Researcher: The site on this GntR family transcriptional regulator from Eubacteriales poses a mixed chemical problem. Its helices and loops set charged arginines and polar asparagines beside prolines and other nonpolar groups, and a binder must compensate any polar group it strips of water.

The target sequence is: MFSIDFRNPKPIYEQLSDSIEKLAIKGILKPDEQLPSVRQLAMELSINPNTIQRAYTALESKGITYSVKGRGSFICPNCKDAINNRLENIKNEIQKLVYEARDIGATDDLISSWIK

The starting antibody Fv is: VH: DVQLQESGPSLVKPSQTLSLTCSVTGDYVRSDEWSWIRKFPGNRLEYMGYVLDPDDTDYNPSLKSRISITRDTSKNQYYLDLNSVTTEDTATYYCANNDRLYWGQGTLVTVSA VL: DIVLTQSPATLSVTPGNSVSLSCRASQSIDKILHWYQQKSHESPRLLIKYASKLESGIPSRFRGRGRGTRFRLSINSVETEDFGMYFCQQNDEQPLTFGGGTKLEIK

Predicted structure:
Amino acid sequence: MFSIDFRNPKPIYEQLSDSIEKLAIKGILKPDEQLPSVRQLAMELSINPNTIQRAYTALESKGITYSVKGRGSFICPNCKDAINNRLENIKNEIQKLVYEARDIGATDDLISSWIK
Amino acid sequence: DVQLQESGPSLVKPSQTLSLTCSVTGDYVRSDEWSWIRKFPGNRLEYMGYVLDPDDTDYNPSLKSRISITRDTSKNQYYLDLNSVTTEDTATYYCANNDRLYWGQGTLVTVSA
Amino acid sequence: DIVLTQSPATLSVTPGNSVSLSCRASQSIDKILHWYQQKSHESPRLLIKYASKLESGIPSRFRGRGRGTRFRLSINSVETEDFGMYFCQQNDEQPLTFGGGTKLEIK
């Protein structure tokens, strides 16, 4: 389900939390679906349990998952806020790149042609 | 290939601070639990703690507030400081990575008057 | 702290015979246990991770088993290079802890 690239300089816990976030946004991980326990995922991926816990903590702080004491972590049924935040960040990055392209001489027609 | 190499003094006097450096090649000192482990005479291993990016540390309670583990990503190194040492701190000290399970070669530190 | 108890403390064996080393945890650690070999004047060498996963480059004569509180490391047909110390280590709960070791020596 998840793949971790140990050669990637991106932290392992960020790779994991980003992967789970993408699956939740795409609907592959469904609303209220329970994530594997920290121990279970650590064994499956051969990753330090603390690193799994950091990924789960990050997901919860982003509003992608919620916790139920004694039962584990679950996909939030409404990821709207997380989706909107992700889209807003993507918008800002696109605008930054467009500004950079214009600064080196790209026309609006050229930039628009990159969007299909 | 990843290599971890300990360096520092081989002899430290009681009550002084033991300071060691771990130099890492083939990987980046960030994103992982970079740790120190020591082996006492008699082959007992003791986990000392780790430092994690960003400045997240966790120490074995047995060392109380005597221990500090820090890093310098620009040098690709991390460090152990152990305060107020006694002869009971005589051990071989290893740097290690808790996530990828790398170990350094170890350095013997003797605490003696 | 999770206590790991290794037995026997010393195991004498003639090369070619098989041995089994034991590690018992004071509470369940599921399969979050690693086995290391350490020869004189060397750093620990990872053999088995997560109770049963053989590390790359380790001969297949090494096998790990166990879950919960009881773990075993088996060495089929011991070779002369296998003599040394063997440690188990848990990574389920901080602080990480090690067993007291089993010395494997020539009989």

Modeller: Every structure and binding effect discussed here is computed, and none is measured. Numbering runs sequentially along each chain, not by an antibody scheme, and binder residues are labelled VH or VL.

Researcher: Do VH L52F and VL Q94Y together reduce binding to the target?

Modeller: No, they increase predicted binding, and this variant becomes the current lead. In CDR-H2, VH L52 rests against target R54, while phenylalanine reaches target Y13 too. In CDR-L3, VL Q94 only grazes target N50, whereas tyrosine packs against it and hydrogen-bonds to target N48. Both rings plausibly fill spare room, though their contributions cannot be separated.

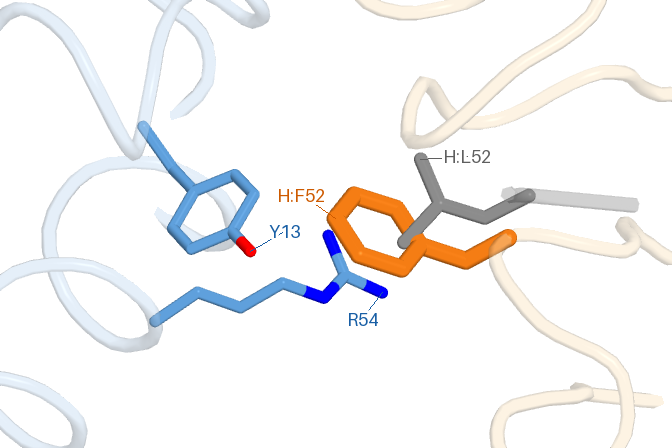
VH L52F beside target Y13 and R54, with the old side chain gray, the new one orange and target residues blue. The close-ups each come from a single predicted structure, whose polar contacts are dashed; the description keeps to bonds found in a majority of the models.

Researcher: Is VH Y50H with VL I29F, K49N and D92R an improvement or a regression over the current lead?

Modeller: A large predicted regression, with no reliable binding arrangement. In the lead, VH Y50 hydrogen-bonds to target N50 and R54, and VL D92 forms a salt bridge with target R39; the other two make marginal contact. Facing that arginine with another may be repulsive, but it is only one suspect.

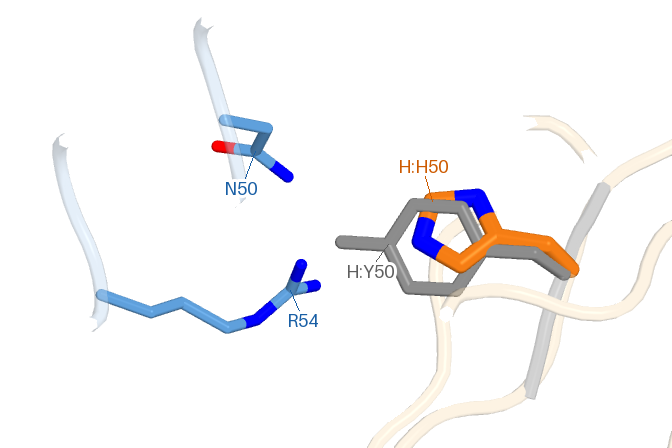
VH Y50H near target N50 and R54, with the variant overlaid on the earlier pose.

Researcher: Will the target be bound less tightly after VH R30K and N98Y with VL D30S and N91K?

Modeller: Yes, far less tightly in the prediction, which gives no dependable complex. VH N98 and VL N91 originally brush target N48, so larger replacements may crowd it. VL D30 lies against target M43, while VH R30 hardly engages.

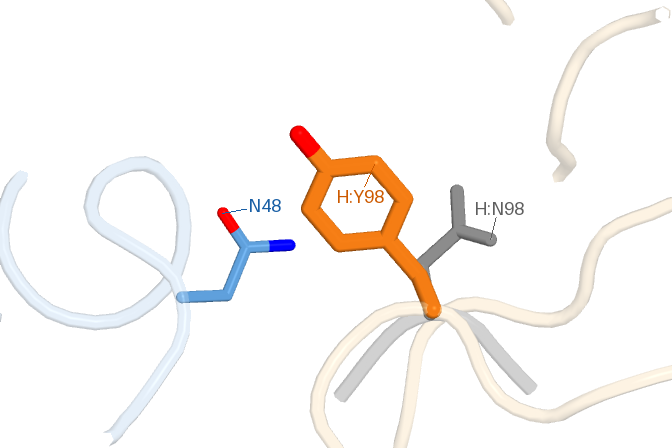
VH N98Y beside target N48.

Researcher: Do VH R30W, E33Q and N98H with VL N91A leave affinity intact?

Modeller: No, predicted affinity drops sharply, and the binder's placement is uncertain. Of these residues, only VH E33 in CDR-H1 is well connected, hydrogen-bonding to target N48 and N50 and pairing with target R54. Glutamine lacks the charge for that salt bridge, which may contribute.

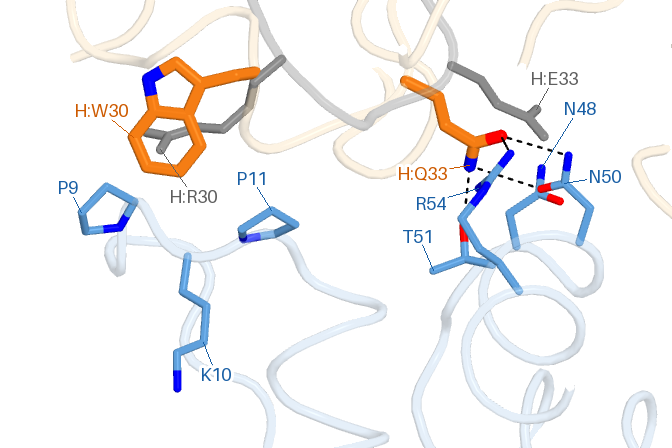
VH E33Q and R30W with target P9, P11, N48, N50 and R54.

Researcher: Do VH D27S and R30V with VL K31G and E55Q reduce binding?

Modeller: No, computed binding increases, and all four carry forward. VH V30 gives up arginine's faint contacts with target P9 and P11, VL G31 retains little of lysine's packing against target M43, and the other two positions have no steady contact before or after. Target R39 trades packing with VL I32 for a salt bridge with VL D30. That may help, but the mutated residues' own contacts don't explain the gain.

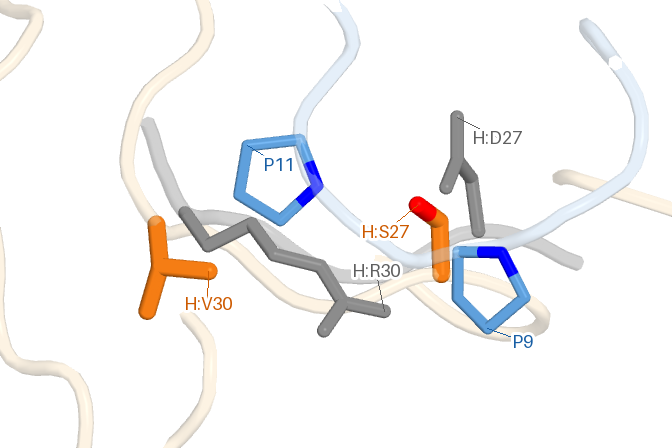
VH R30V and D27S near target P9 and P11.

Researcher: For binding, is VH F52E with VH D56E a step forward or back?

Modeller: A long step back, as modelled. VH E52 gains a salt bridge to target R54 but gives up the ring's packing against target Y13 and R54. VH E56 loses aspartate's bridge to that arginine, and VH E33 and Y50 lose their bonds to it too. The new acid seems a poor trade for an established network.

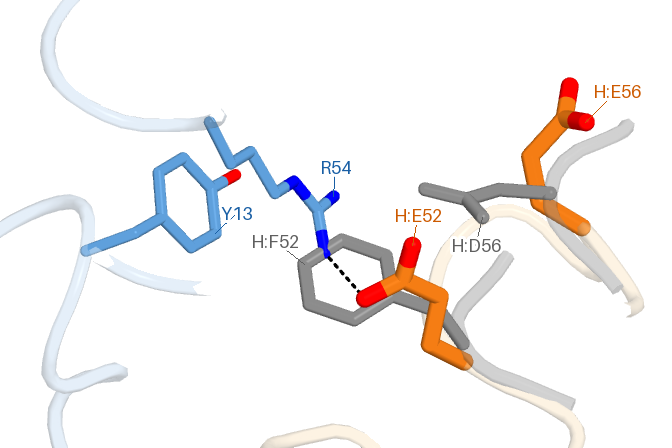
VH F52E and D56E with target Y13 and R54.

Researcher: Will the target be held less tightly after VH S31R and D56P with VL I29N and Y94I?

Modeller: Yes, predicted binding is much weaker, and no credible pose emerges. The mutations remove the VH D56 acid that pairs with target R54 and the VL Y94 ring that meets target N48 and N50. Arginine may also be too large where VH S31 sits against target P11.

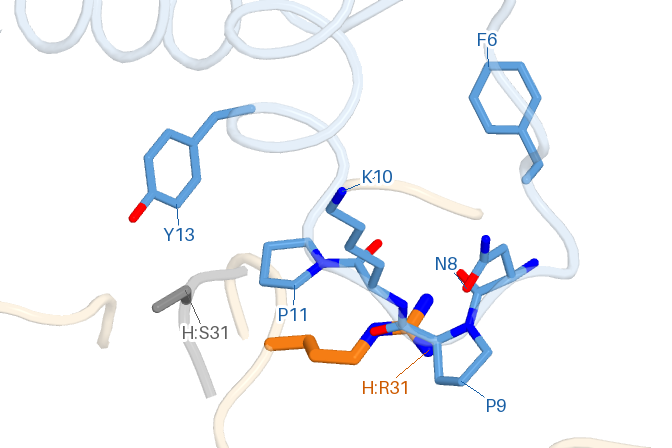
VH S31R near target P9, P11 and Y13, with the variant placed on the earlier pose.

Researcher: Does affinity survive VL I32S and D92N intact?

Modeller: No, computed affinity drops. VL I32 packs against target P49 and VL D92 pairs with target R39, while neither replacement keeps a steady contact. Lost nonpolar surface and lost charge are both plausible causes.

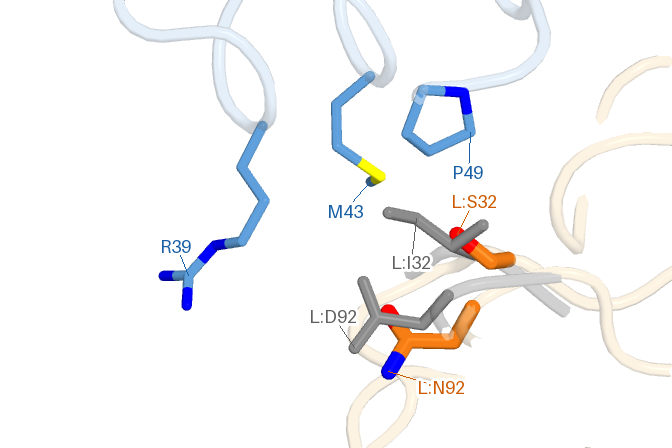
VL I32S and D92N with target R39, M43 and P49.

Researcher: Do VH L101P and VL N91S weaken binding?

Modeller: No, they strengthen it in the prediction, and both join the current lead. In CDR-L3, VL S91 hydrogen-bonds to target N48, which asparagine only skims. VH position 101 has no steady contact either way, though proline may shape CDR-H3. The VH N98 backbone also gains a bond to target N48, and VH D32 one to the target I12 backbone. Target N48 loses its bonds to VH E33, VL Y50 and VL Y94, so the benefit may lie in better-placed partners.

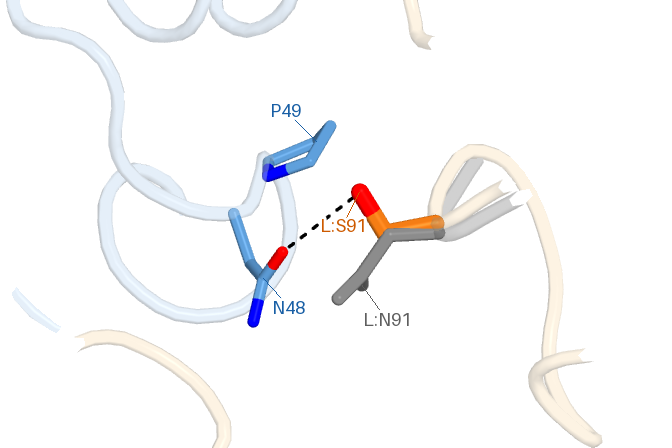
VL N91S beside target N48 and P49.

Researcher: Is VH S27V, S31D and Y102F with VL K49L an improvement or a regression?

Modeller: A severe regression in modelled binding, despite added packing against target F6, P9 and Y13. VH Y102 and the framework residue VL K49 hydrogen-bond to the backbones of target F6 and S46 respectively, and their replacements merely pack there. Extra nonpolar contact may not repay those lost bonds, and VH D31 also puts a charge against target P11.

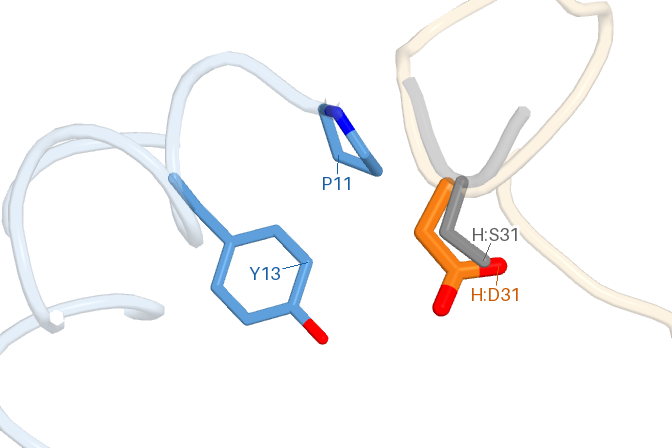
VH S31D with target P11 and Y13.

Researcher: Will binding be looser after VH E33S and F52N with VL Y50W and Y94F?

Modeller: Yes, it is expected to be far looser, with no trustworthy structure. Target R54 loses both the VH E33 acid and the VH F52 ring. In CDR-L2, VL Y50 fits against target A42, M43, S46 and I47 and bonds to the I47 backbone, a fit that tryptophan may not reproduce.

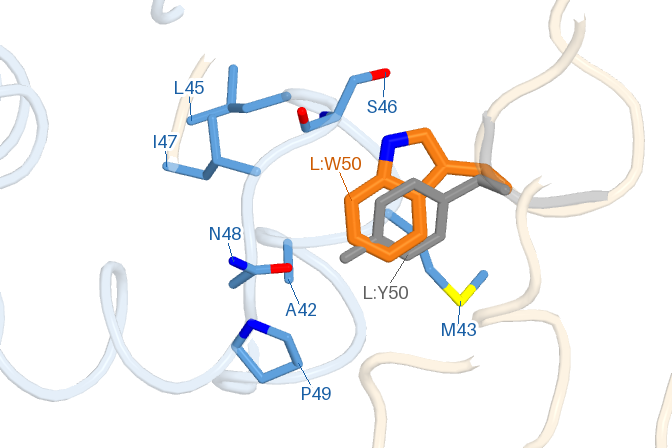
VL Y50W near target A42, M43, S46 and I47, with the variant superimposed on the earlier pose.

Researcher: Do VL D30W and S91Y leave affinity intact?

Modeller: No, predicted affinity falls. VL W30 lies against target R39 in place of a salt bridge, and VL Y91 loses serine's hydrogen bond to target N48. That asparagine also loses its bonds to VH N98 and D99 while regaining VH E33 and VL Y94, suggesting that bulk disturbs this polar cluster.

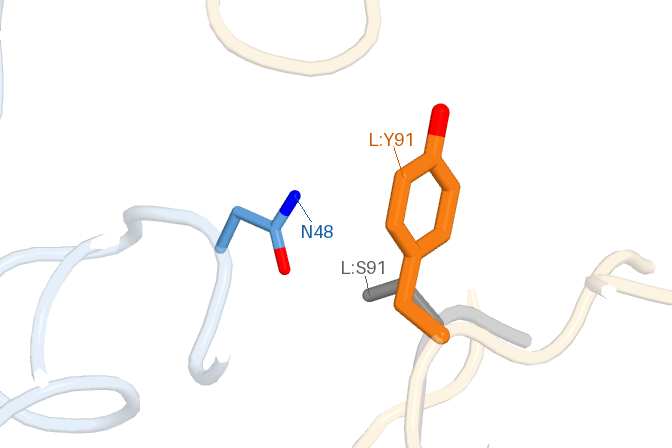
VL S91Y beside target N48.

Researcher: Does VH Y50R with VL I29L, D30E and Y94F reduce binding?

Modeller: Yes, greatly, according to a prediction that settles on no clear pose. VH Y50 hydrogen-bonds to target N50 and R54, so arginine there could bring like charges together. The VL changes look milder, but they alter the acid paired with target R39 and the ring against target N50, and may share the blame.

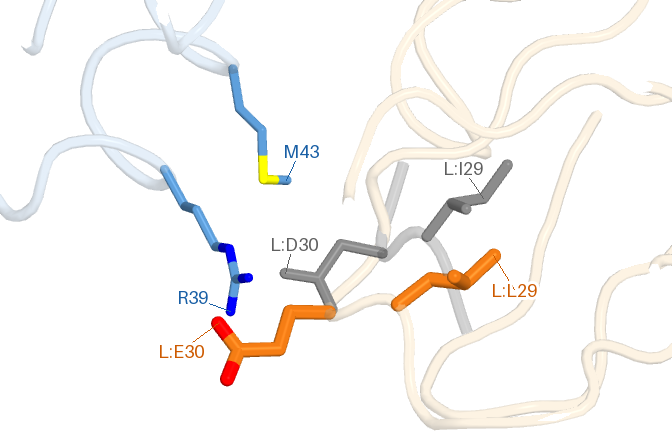
VL D30E and I29L with target R39 and M43.

Researcher: Is VH D99L with VL G31V a gain or a loss against the current lead?

Modeller: A large loss in computed binding. In CDR-H3, VH D99 hydrogen-bonds to target T51 and the target N48 backbone, which leucine's side chain cannot do. VL V31 adds packing against target M43, but CDR-H1 exchanges contacts at target P11 and I12 for target F6, R7 and N8. Losing a polar anchor may let the binder shift.

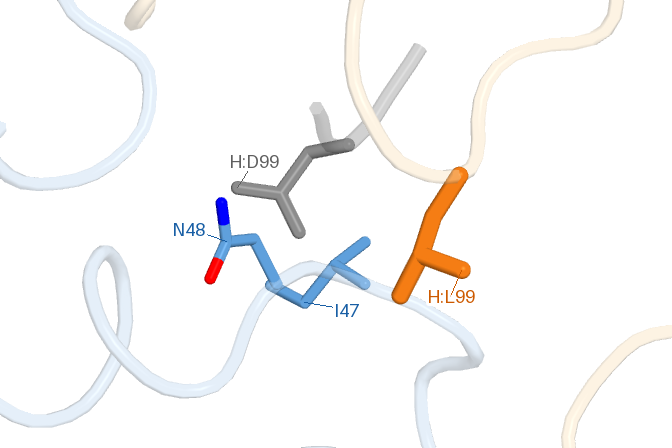
VH D99L near target I47 and N48, with the old binder overlaid on the new pose.

Researcher: Will the target be bound less tightly after VH Y50P, D99L and R100K with VL D30G?

Modeller: Yes, much less tightly as modelled, and the pose is unresolved. All four original residues make polar contacts. VH R100, for example, bonds to the backbones of target F6, N8 and K10. Lysine keeps its charge but probably cannot match arginine's spread of hydrogen-bond donors.

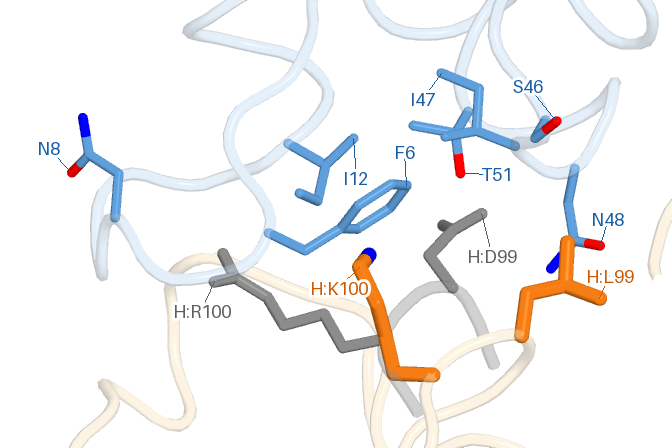
VH D99L and R100K near target F6, N8, I12, N48 and T51, with the variant set on the earlier pose.

Researcher: Is affinity preserved with VH S27Y and E33P?

Modeller: No, predicted affinity drops steeply. VH Y27 gains packing and a backbone hydrogen bond at target P9, but VH Y28 and V30 lose their hold on that proline. VH P33 still touches target R54, without glutamate's salt bridge or its bond to target N50. Either set of losses could matter.

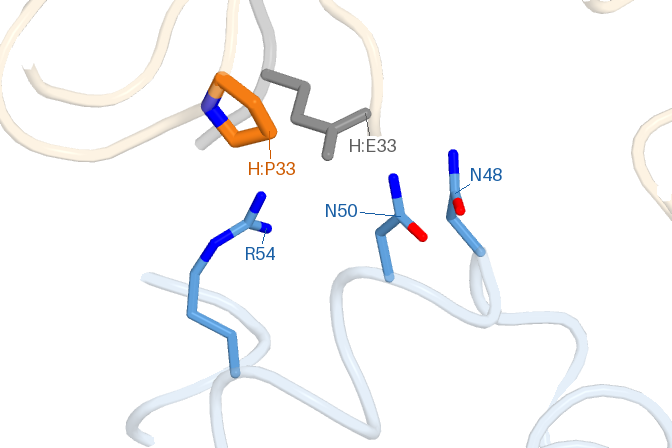
VH E33P with target N48, N50 and R54.

Researcher: Do VH Y28W, E33S, D56E and N98H reduce binding?

Modeller: Yes, computed binding is far weaker, with no convincing complex. Both acids paired with target R54 change, as do VH Y28 against target P9 and VH N98 beside target N48. Every variant replacing VH E33 fares badly, which suggests it matters, although it never changes alone.

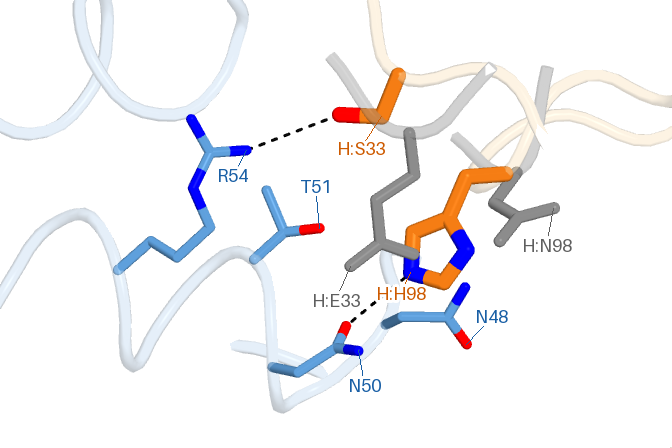
VH N98H and E33S with target N48, N50, T51 and R54.

Researcher: Is VH V30E, P54E and T57K with VL Y94Q an improvement or a regression?

Modeller: A major predicted regression. In the current lead, VH V30 packs against target P9 and P11, and VL Y94 against target N50. Their replacements lose those contacts, and glutamate seems ill suited to a proline surface. VH positions 54 and 57 make no steady contact before or after, though indirect effects are possible.

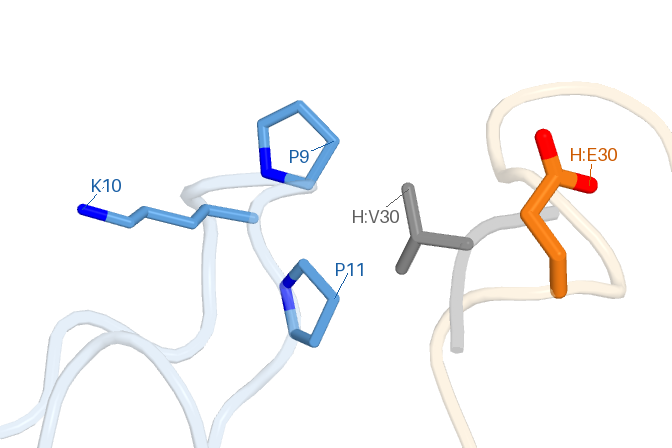
VH V30E near target P9, K10 and P11.

Researcher: Which design is best overall?

Modeller: The one carrying VH D27S, R30V, L52F and L101P with VL K31G, E55Q, N91S and Q94Y. It is predicted to bind far better than the start, with a confidently modelled interface.

Its sequence is: VH: DVQLQESGPSLVKPSQTLSLTCSVTGSYVVSDEWSWIRKFPGNRLEYMGYVFDPDDTDYNPSLKSRISITRDTSKNQYYLDLNSVTTEDTATYYCANNDRPYWGQGTLVTVSA VL: DIVLTQSPATLSVTPGNSVSLSCRASQSIDGILHWYQQKSHESPRLLIKYASKLQSGIPSRFRGRGRGTRFRLSINSVETEDFGMYFCQQSDEYPLTFGGGTKLEIK

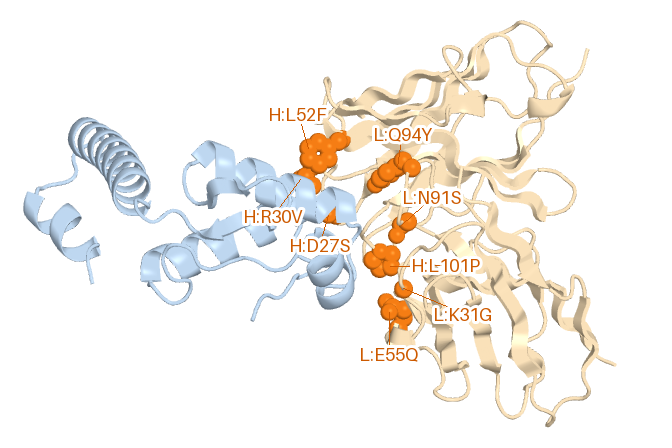
The whole final complex, with the target pale blue, the binder pale orange and side chains that differ from the start as orange spheres.

Researcher: What does this target want from a binder?

Modeller: The predictions favor acids at both contacted arginines: VH E33 and D56 for target R54, supported by VH Y50 and F52, and VL D30 and D92 for target R39. Around target N48 and T51 they favor compact polar residues, namely VL S91, VH N98 and VH D99. The target's exposed backbone suits the hydrogen-bond donors VH R100 and Y102 and VL K49, Y50 and K53.

For packing, they favor VH Y28, V30 and S31 at target P9 and P11, VL I32 at target P49, and aromatic rings at VH 52 and VL 94 against target Y13 and N50 respectively.

They disfavor positive charge facing those arginines, bulk near target N48, acids against the prolines, and trading hydrogen bonds or salt bridges for packing alone. Because every variant combines mutations, each single-position preference remains an inference.